# Refining a Nanobody Against a Cytochrome c Domain-Containing Protein

The target is a cytochrome c domain-containing protein from Pseudomonadota, and the binder is a nanobody. Residues are numbered sequentially along each chain.

Target sequence: MIQLTPVSAALDTARQAELLYLLKHDCGSCHGMTRKGGLGPPLLPENLRDRPPMFMENTVLDGRPGTPMPPWRGLLTEQEVRWLVEAIRRGEGL

Starting nanobody: QVQLQESGGGLVQAGGSLRLSCAASGSSFSRTNMGWYRQAPGKLRELVAAISSGGFTRYADSVKGRFTISRDNAKNTVYLQMNSLKAEDTAVYYCNAKVQTYYGTRDYWGQGTQVTVSS

Predicted structure:
């Protein structure tokens, strides 16, 4: 059902920094190092404004069959994905 | 069509060290997430460590601080340095590669290498 409290607020700052590194280098390899797009679509805040955060979270966790977007479940926890999606939506690290 | 070849397993005393290697052959691994899993008799296969193509890592809590995963993308090889080994680390260790295709991710597994930690 709907989560009332964002779990992402519990990640320590060291892990947050690691996730931003992943965003730049792993996600950026397909979505662009400045998130303007590449093999994958752009991930700028204006590109994502109308996308539900839960849809983005599920896409990162489970991938998108029929596309190059891989599942990250296992390498990233659900808590880490929620934090990452929030960071992407606010333009963190740009 | 990706083949994974593991090496480095064996018998070791508690407190000792081993280094596992997994060489991959086949398609390009530039976007491949790789990992090590293990399975002890009577237990489910569990993640030990994983590494993204960009170097992001994850470790099982039971191995943090003792095991280090690394990769050499030029050789399509991933390594697991296992230090301070304990009896509970005894298991078959499996290499895993998650290869990106246009149609999604495909998982490839090695045949496994036995690690036995004696007291």
């Amino acid at each position: 059902m709907i989560q009332l409290t964002p779990v992402s607020a519990a990640l320590d700052t060291a892990r947050q920094a690691e996730l931003l590194y992943l965003l730049k280098h792993d996600c950026g390899s397909c979505h662009g190092m400045t998130r303007k797009g590449g093999l994958g679509p752009p991930l700028l805040p204006e590109n994502l404004r109308d996308r539900p955060p839960m849809f983005m979270e599920n896409t990162v966790l489970d991938g998108r069959p029929g596309t190059p977007m891989p599942p990250w479940r296992g390498l990233l926890t659900e808590q880490e994905v929620r934090w990452l999606v929030e960071a992407i939506r606010r333009g963190e690290g740009l | 069509q990706v083949q994974l070849q593991e090496s480095g397993g064996g018998l070791v005393q508690a407190g000792g060290s081993l280094r596992l290697s997994c060489a991959a052959s086949g398609s390009s691994f530039s976007r491949t997430n790789m990992g090590w899993y293990r399975q002890a008799p009577g237990k489910l296969r569990e993640l030990v460590a994983a590494i993204s193509s960009g170097g992001f890592t994850r470790y099982a809590d039971s191995v943090k601080g003792r095991f280090t995963i690394s990769r050499d993308n030029a050789k399509n090889t991933v390594y697991l340095q296992m230090n301070s080994l304990k009896a509970e680390d005894t298991a078959v260790y499996y290499c895993n590669a998650k290869v990106q295709t246009y149609y999604g991710t495909r998982d490839y597994w090695g045949q496994g290498t036995q690690v036995t930690v004696s007291s």

Every structure and every binding outcome described here is computed from modelled complexes of the two proteins, not measured.

## R31→G and F56→L

The first mutant carries R31→G in CDR1 and F56→L in CDR2, and it is predicted to be neutral. In the starting design, the binder's R31 makes only slight contact with the target's C30 and L39, and G31 makes none that lasts. F56 matters more: its ring packs against R15, E18, L19, L22, L75 and L76 of the target. L56 keeps all of these neighbours except L76. Leucine is smaller than phenylalanine but still nonpolar, which probably lets it fill most of the same space. The starting design remains the working design.

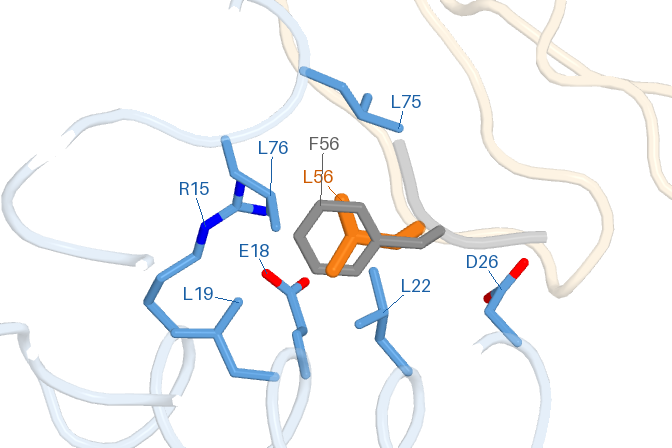
The F56→L replacement, with the old side chain in gray, the new one in orange and the target's R15, E18, L19, L22, D26, L75 and L76 in blue. Only one of the repeated predictions is pictured each time, with dashes for its possible hydrogen bonds; the text counts only contacts that most of the models share.

## T57→M and R58→W

Two neighbours in CDR2 change together here, T57→M and R58→W, and the mutant ranks far worse in the predictions. T57 only grazes the target's R15 and L75. R58 does much more: it forms a salt bridge with E80, hydrogen bonds to the backbone of L75 and packs on L75, although it also lies near the like-charged R15. The model finds no reliable placement for the mutant, so its new contacts cannot be read. Tryptophan carries no charge to pair with E80, a likely part of the loss, but M57 may contribute too. The working design is unchanged.

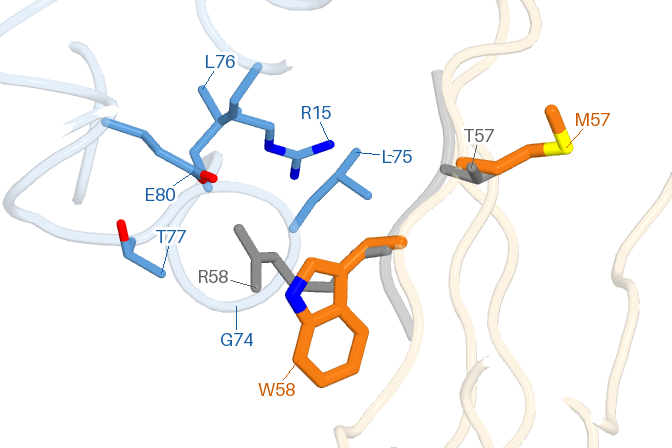
R58→W and T57→M, laid onto the earlier design's pose, near the target's R15, G74, L75, L76, T77 and E80.

## F56→S

This mutant makes a single replacement, F56→S, and is predicted to be deleterious. The phenylalanine's broad packing on R15, E18, L19, L22, L75 and L76 is at stake, and the modelled complex with S56 is too uncertain to show what replaces it. Serine is small and polar, so it presumably cannot cover the target's leucines as phenylalanine or leucine can. F56 stays in the working design.

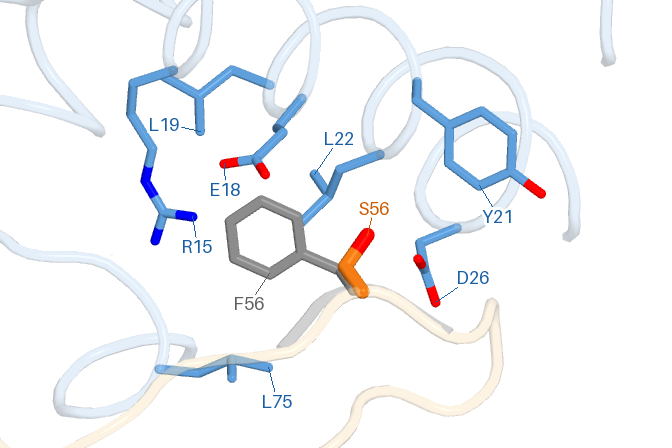
F56→S, laid onto the earlier design's pose, near the target's R15, E18, L19, Y21, L22, D26 and L75.

## T57→G

Here T57→G is tested alone, and the mutant ranks worse by prediction. That is more than the contacts would suggest, since T57 makes only light contact with the target's R15 and L75. The model gives no dependable pose for G57, so the contacts do not explain the result. The working design keeps T57.

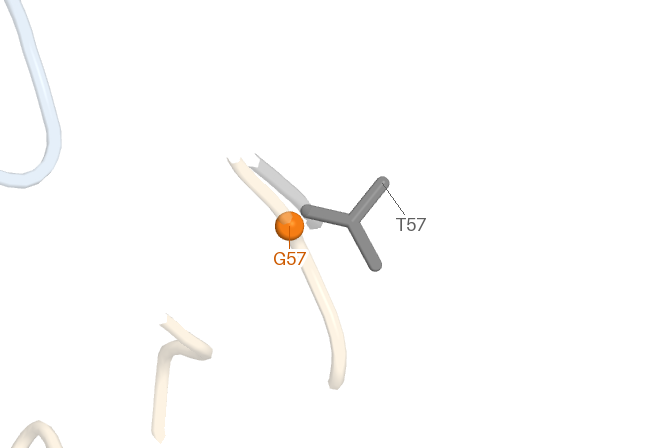
The T57→G replacement, with no target residue close enough to be drawn.

## S52→R, Q100→R and G104→K

Three replacements arrive together: S52→R in CDR2, with Q100→R and G104→K in CDR3. The mutant is predicted to be strongly deleterious. S52 hydrogen bonds to the target's D26 and packs on W72. Q100 hydrogen bonds to the backbone of P68 and packs on P70, while G104 brushes T67. All three sites gain a long, positively charged side chain, and crowding is a plausible cause, but the model cannot place the mutant securely and the three effects cannot be separated. None is carried forward.

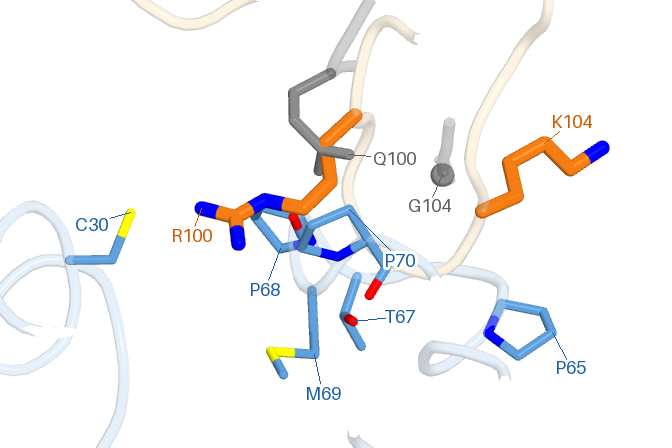
Q100→R and G104→K, laid onto the earlier design's pose, near the target's C30, P65, T67, P68, M69 and P70.

## G54→H, F56→D and R58→A

This mutant combines G54→H, F56→D and R58→A, all in CDR2, and it ranks far worse in the predictions. G54 offers a backbone hydrogen bond to the target's D26, F56 provides the broad nonpolar packing, and R58 holds the salt bridge with E80. No trustworthy pose emerges for the mutant. Aspartate is a poor match for the leucines beneath position 56, and alanine cannot pair with E80, so either could account for the loss. H54 cannot be judged in this company. The working design stands.

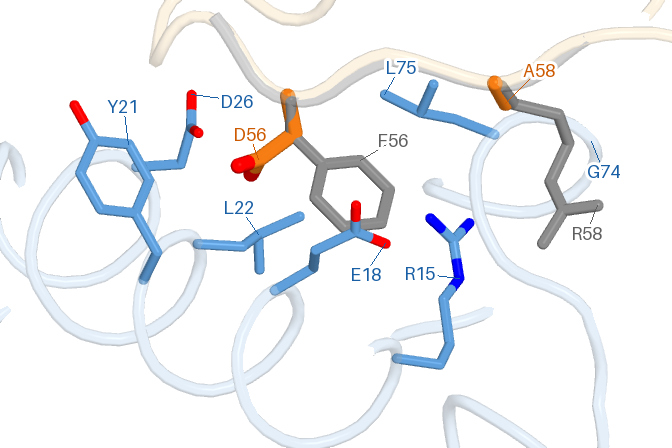
F56→D and R58→A, laid onto the earlier design's pose, near the target's R15, E18, Y21, L22, D26, G74 and L75.

## F56→H, R58→M and Y102→T

F56→H and R58→M in CDR2 are joined by Y102→T in CDR3, and the combination is predicted to be highly deleterious. Histidine is aromatic but more polar than the phenylalanine that packs on L19, L22, L75 and L76. Methionine is nonpolar but has no charge for E80. Y102 makes only glancing contact with the target's G66 and P68. The likely weak points are positions 56 and 58, although the uncertain pose leaves the blame undivided. All three original residues are kept.

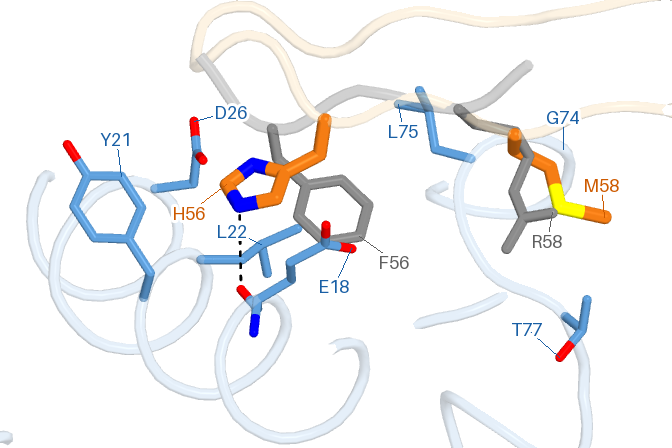
F56→H and R58→M near the target's E18, Y21, L22, D26, G74, L75 and T77.

## S52→L, R58→V and Y103→N

The next mutant has S52→L and R58→V in CDR2 and Y103→N in CDR3. It, too, ranks far worse by prediction. Leucine cannot make the side-chain hydrogen bond that S52 makes to D26, and valine cannot form the salt bridge that R58 makes with E80. Y103 touches G66 and T67 only lightly. Swapping polar side chains for nonpolar ones probably costs those polar contacts, but the new interface is not modelled clearly enough to confirm it. The working design does not change.

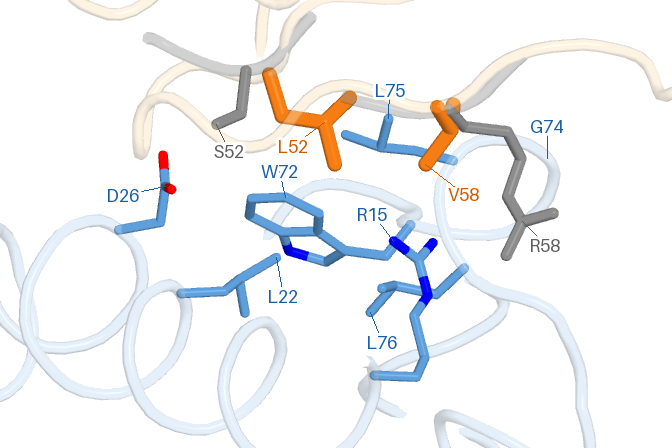
R58→V and S52→L, laid onto the earlier design's pose, near the target's R15, L22, D26, W72, G74, L75 and L76.

## F56→G and Y102→K

With F56→G in CDR2 and Y102→K in CDR3, the mutant is predicted to be far poorer than the working design. Glycine has no side chain with which to replace the phenylalanine's packing on R15, E18, L19, L22, L75 and L76, and this is the likelier source of the loss. Y102 meets the target only lightly, at G66 and P68, but the effect of K102 is not isolated, and the pose is unreliable. Neither replacement is kept.

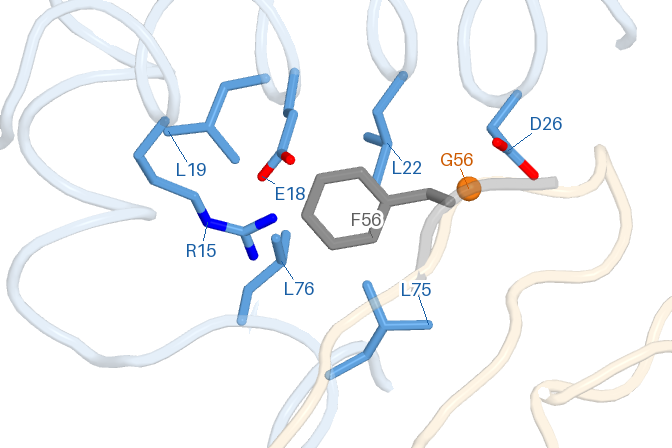
F56→G near the target's R15, E18, L19, L22, D26, L75 and L76.

## R58→K

R58→K is a conservative replacement made alone, yet the mutant ranks far worse in the predictions. Arginine and lysine are both long and positively charged, so charge by itself does not seem to be enough here. R58 combines a salt bridge with E80, a hydrogen bond to the backbone of L75 and packing on L75. Which of these K58 keeps cannot be read, because the model does not settle on a pose. R58 remains.

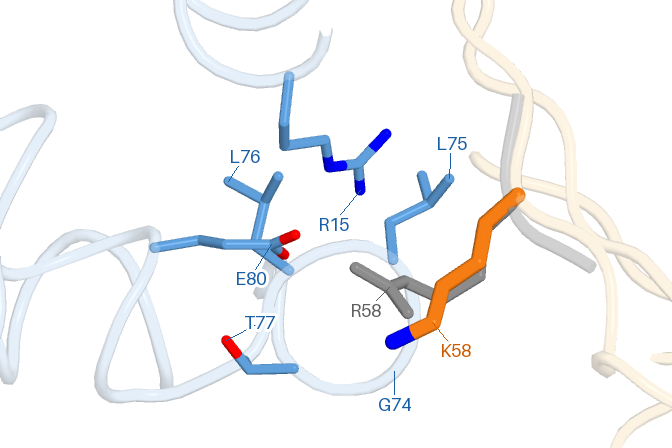
R58→K near the target's R15, G74, L75, L76, T77 and E80.

## S52→Y and G55→R

Two CDR2 replacements, S52→Y and G55→R, give a mutant predicted to be strongly deleterious. S52 sits between the target's D26, to which it hydrogen bonds, and W72, on which it packs. G55 just touches D26. Both new side chains are much larger than the old ones, so crowding is a reasonable inference, though no dependable pose shows it. The working design goes forward as before.

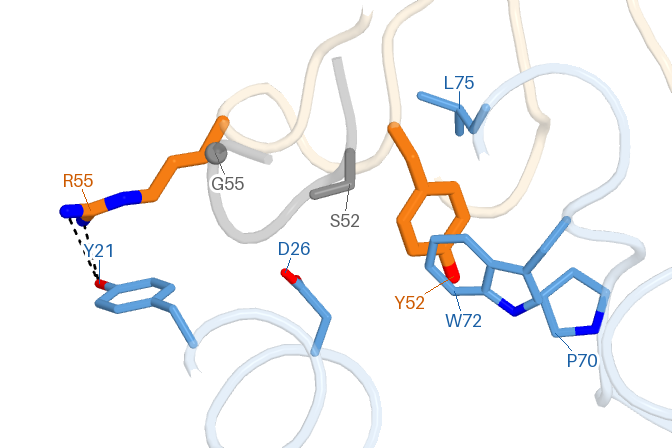
S52→Y and G55→R near the target's Y21, D26, P70, W72 and L75.

## S53→D and Y102→F

S53→D in CDR2 and Y102→F in CDR3 together produce a mutant that ranks far worse by prediction. S53 hydrogen bonds to the target's D26. Aspartate would set a second negative charge near that residue, and repulsion is a plausible reason for the loss. Y102→F removes only a hydroxyl group from a side chain in slight contact with G66 and P68, but its share is not isolated, and the modelled pose is uncertain. Neither is adopted.

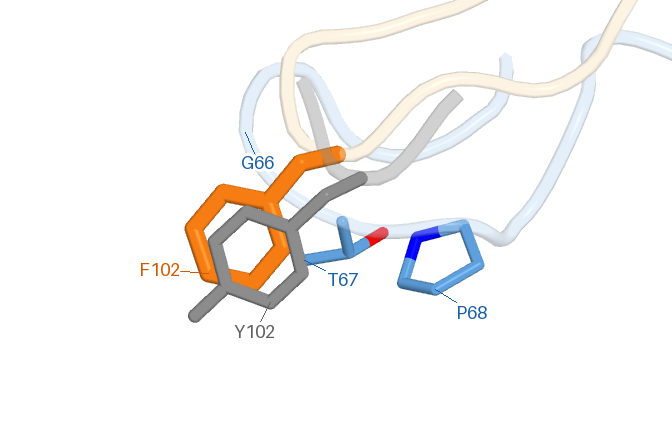
Y102→F, laid onto the earlier design's pose, near the target's G66, T67 and P68.

## S53→P and Y103→D

This mutant pairs S53→P in CDR2 with Y103→D in CDR3, and it is predicted to be beneficial. The contacts do not readily explain why. P53 loses the hydrogen bond to the target's D26 and now only grazes it, while D103 gives up the light touches Y103 made on G66 and T67. Elsewhere, T101 gains a backbone-to-backbone hydrogen bond with G66. The credit cannot be divided between the two replacements, but both enter the working design.

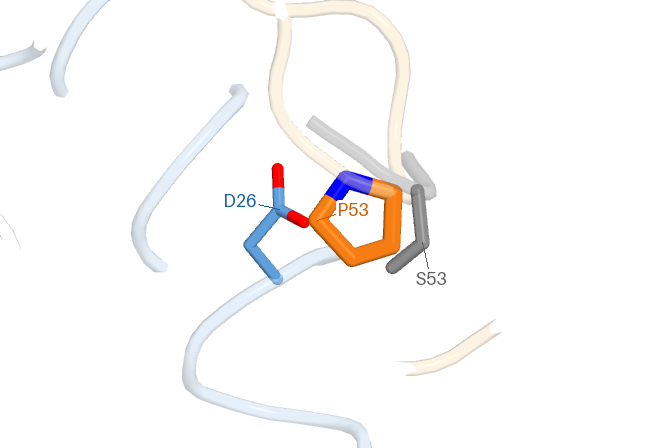
S53→P near the target's D26.

## T101→A

T101→A, in CDR3, is made alone on the new working design, and its predicted effect is neutral. The backbone hydrogen bond between T101 and the target's G66 disappears from the model, and A101 makes no lasting contact in its place. The ranking barely responds, so this bond probably contributes little here. T101 is retained.

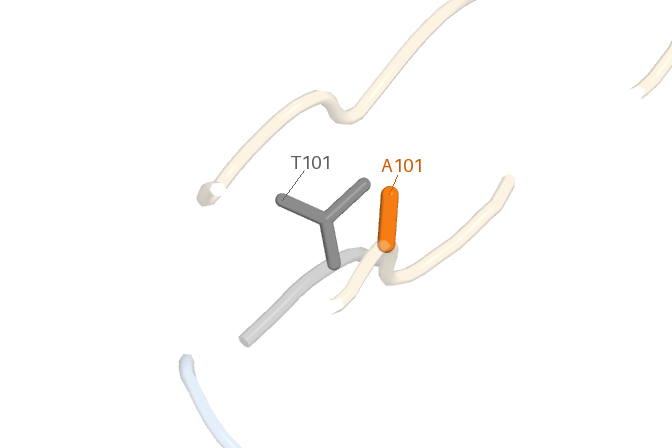
The T101→A replacement, with no target residue close enough to be drawn.

## R58→K on the P53 and D103 background

R58→K returns, now alongside P53 and D103, and the mutant again ranks worse in the predictions. This time the contacts are legible. K58 still packs on the target's L75, but the salt bridge with E80 and the hydrogen bond to the backbone of L75 are gone. Q100 gains packing on P71, while N33 loses its packing on L75. The lost polar contacts are the likely cause. The working design keeps R58.

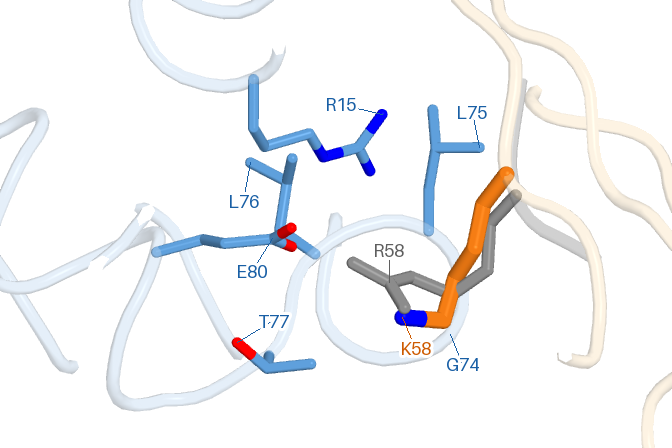
R58→K near the target's R15, G74, L75, L76, T77 and E80.

## S52→N, G54→R and T101→R

S52→N and G54→R in CDR2 join T101→R in CDR3, and the mutant is predicted to be neutral overall. The nanobody shifts on the target. N52 loses D26 and W72 but packs on P70 and L75 and hydrogen bonds to the backbone of P71. R54 trades its backbone hydrogen bond to D26 for packing on P70, and R101 has no steady contact. N33 and P53 both gain packing on P71, while F56 loses R15. The gains and losses appear to offset each other. The working design is retained.

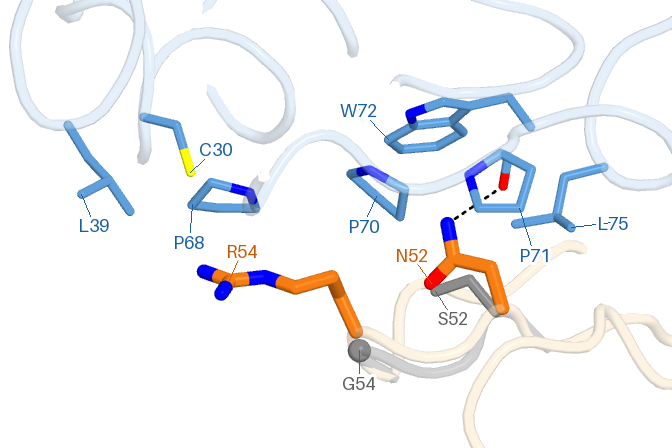
S52→N and G54→R, with the old binder laid onto the new pose, near the target's C30, L39, P68, P70, P71, W72 and L75.

## S28→D, N33→F and P53→A

S28→D and N33→F in CDR1 and P53→A in CDR2 make a mutant that ranks worse by prediction. Position 28 has no steady contact before or after. N33 hydrogen bonds to the backbone of the target's P71 and packs on W72 and L75; F33 packs on P70 and W72 but cannot make that side-chain hydrogen bond, a possible reason for the loss. A53 gains a backbone hydrogen bond to D26, evidently not enough to compensate. None of the three is carried forward.

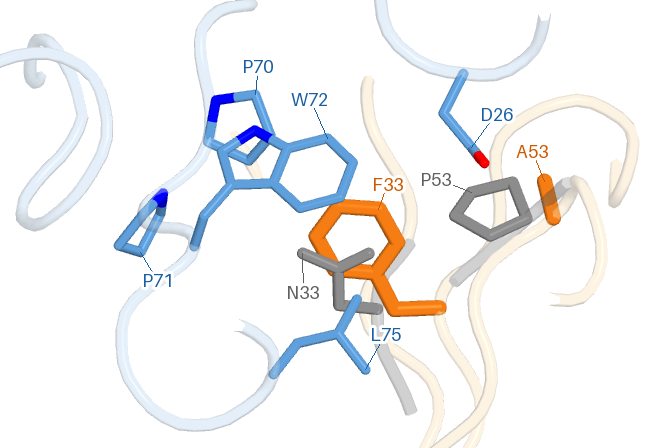
N33→F and P53→A near the target's D26, P70, P71, W72 and L75.

## G54→H

G54→H now stands alone, and the mutant is predicted to be beneficial. G54 offers only a backbone hydrogen bond to the target's D26. H54 keeps that bond, adds a backbone hydrogen bond to Y21, packs on H25 and D26, and hydrogen bonds to D26 through its side chain. A polar aromatic side chain probably suits this spot because it can both pack and hydrogen bond. H54 joins the working design.

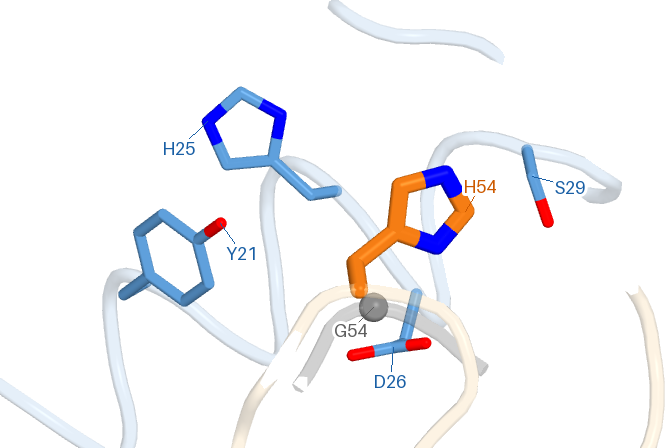
G54→H near the target's Y21, H25, D26 and S29.

## Q100→T, T101→A and T105→A

Three CDR3 replacements, Q100→T, T101→A and T105→A, come together, and the mutant ranks better in the predictions. Q100 only brushes T67, M69, P70 and P71 in the working design. T100 packs on R64 and P65 and hydrogen bonds to the backbone of M69. A101 forms a backbone-to-backbone hydrogen bond with G66, and A105 still packs on P71, as T105 did. The firmer contacts at position 100 may help, but the three effects are not separated. All three are carried forward.

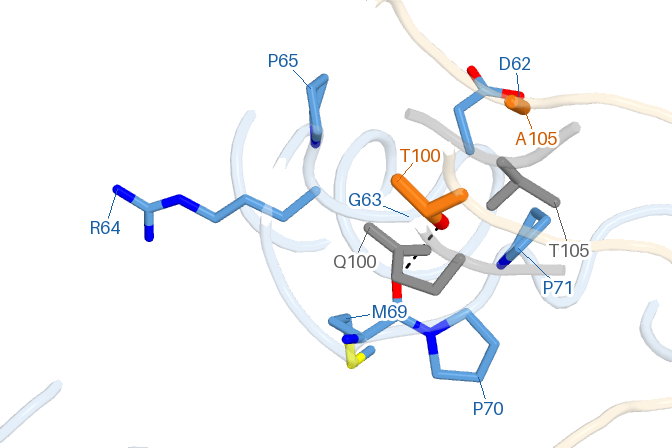
Q100→T and T105→A, with the old binder laid onto the new pose, near the target's D62, G63, R64, P65, M69, P70 and P71.

## The final design

The best design overall carries S53→P, G54→H, Q100→T, T101→A, Y103→D and T105→A, and it is predicted to rank far better than the starting nanobody.

Final nanobody: QVQLQESGGGLVQAGGSLRLSCAASGSSFSRTNMGWYRQAPGKLRELVAAISPHGFTRYADSVKGRFTISRDNAKNTVYLQMNSLKAEDTAVYYCNAKVTAYDGARDYWGQGTQVTVSS

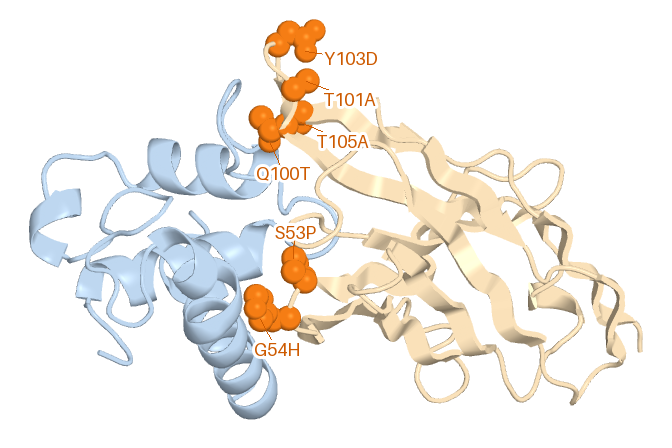
The whole final complex, with the target in pale blue, the binder in pale orange and the side chains that differ from the start shown as orange spheres.

## What this target wants from a binder

The predictions favor a CDR2 that does most of the work. Position 56 needs a sizeable nonpolar side chain to cover the target's L19, L22 and L75. Phenylalanine serves well and leucine appears tolerable, whereas serine loses on its own, and glycine, aspartate and histidine appear only in mutants that fare far worse.

Position 58 calls for arginine, which reaches both E80 and the backbone of L75. Lysine fails on two backgrounds, and no uncharged replacement there appears in a successful mutant.

Around D26, the predictions favor hydrogen bonding without added negative charge. Histidine at 54 is the clearest gain, because it succeeds alone. Serine at 52 is a sound choice: arginine, leucine and tyrosine occur there only in failing combinations, while asparagine is tolerated in a shifted pose. Proline at 53 belongs to a successful pair, but its own effect is unknown, and aspartate there is a risk. Threonine at 57 is worth keeping, even though its contacts do not show why.

In CDR1, N33 reaches the backbone of P71 and packs on W72, and the one mutant that replaces it ranks worse. In CDR3, small residues at 100, 101 and 105 suit the loop from R64 to P71 as a set, while long, charged side chains at 100 and 104 appear in a mutant that fares far worse. The safest course is to protect F56 and R58 first, then refine the contacts around D26, and only then adjust CDR3.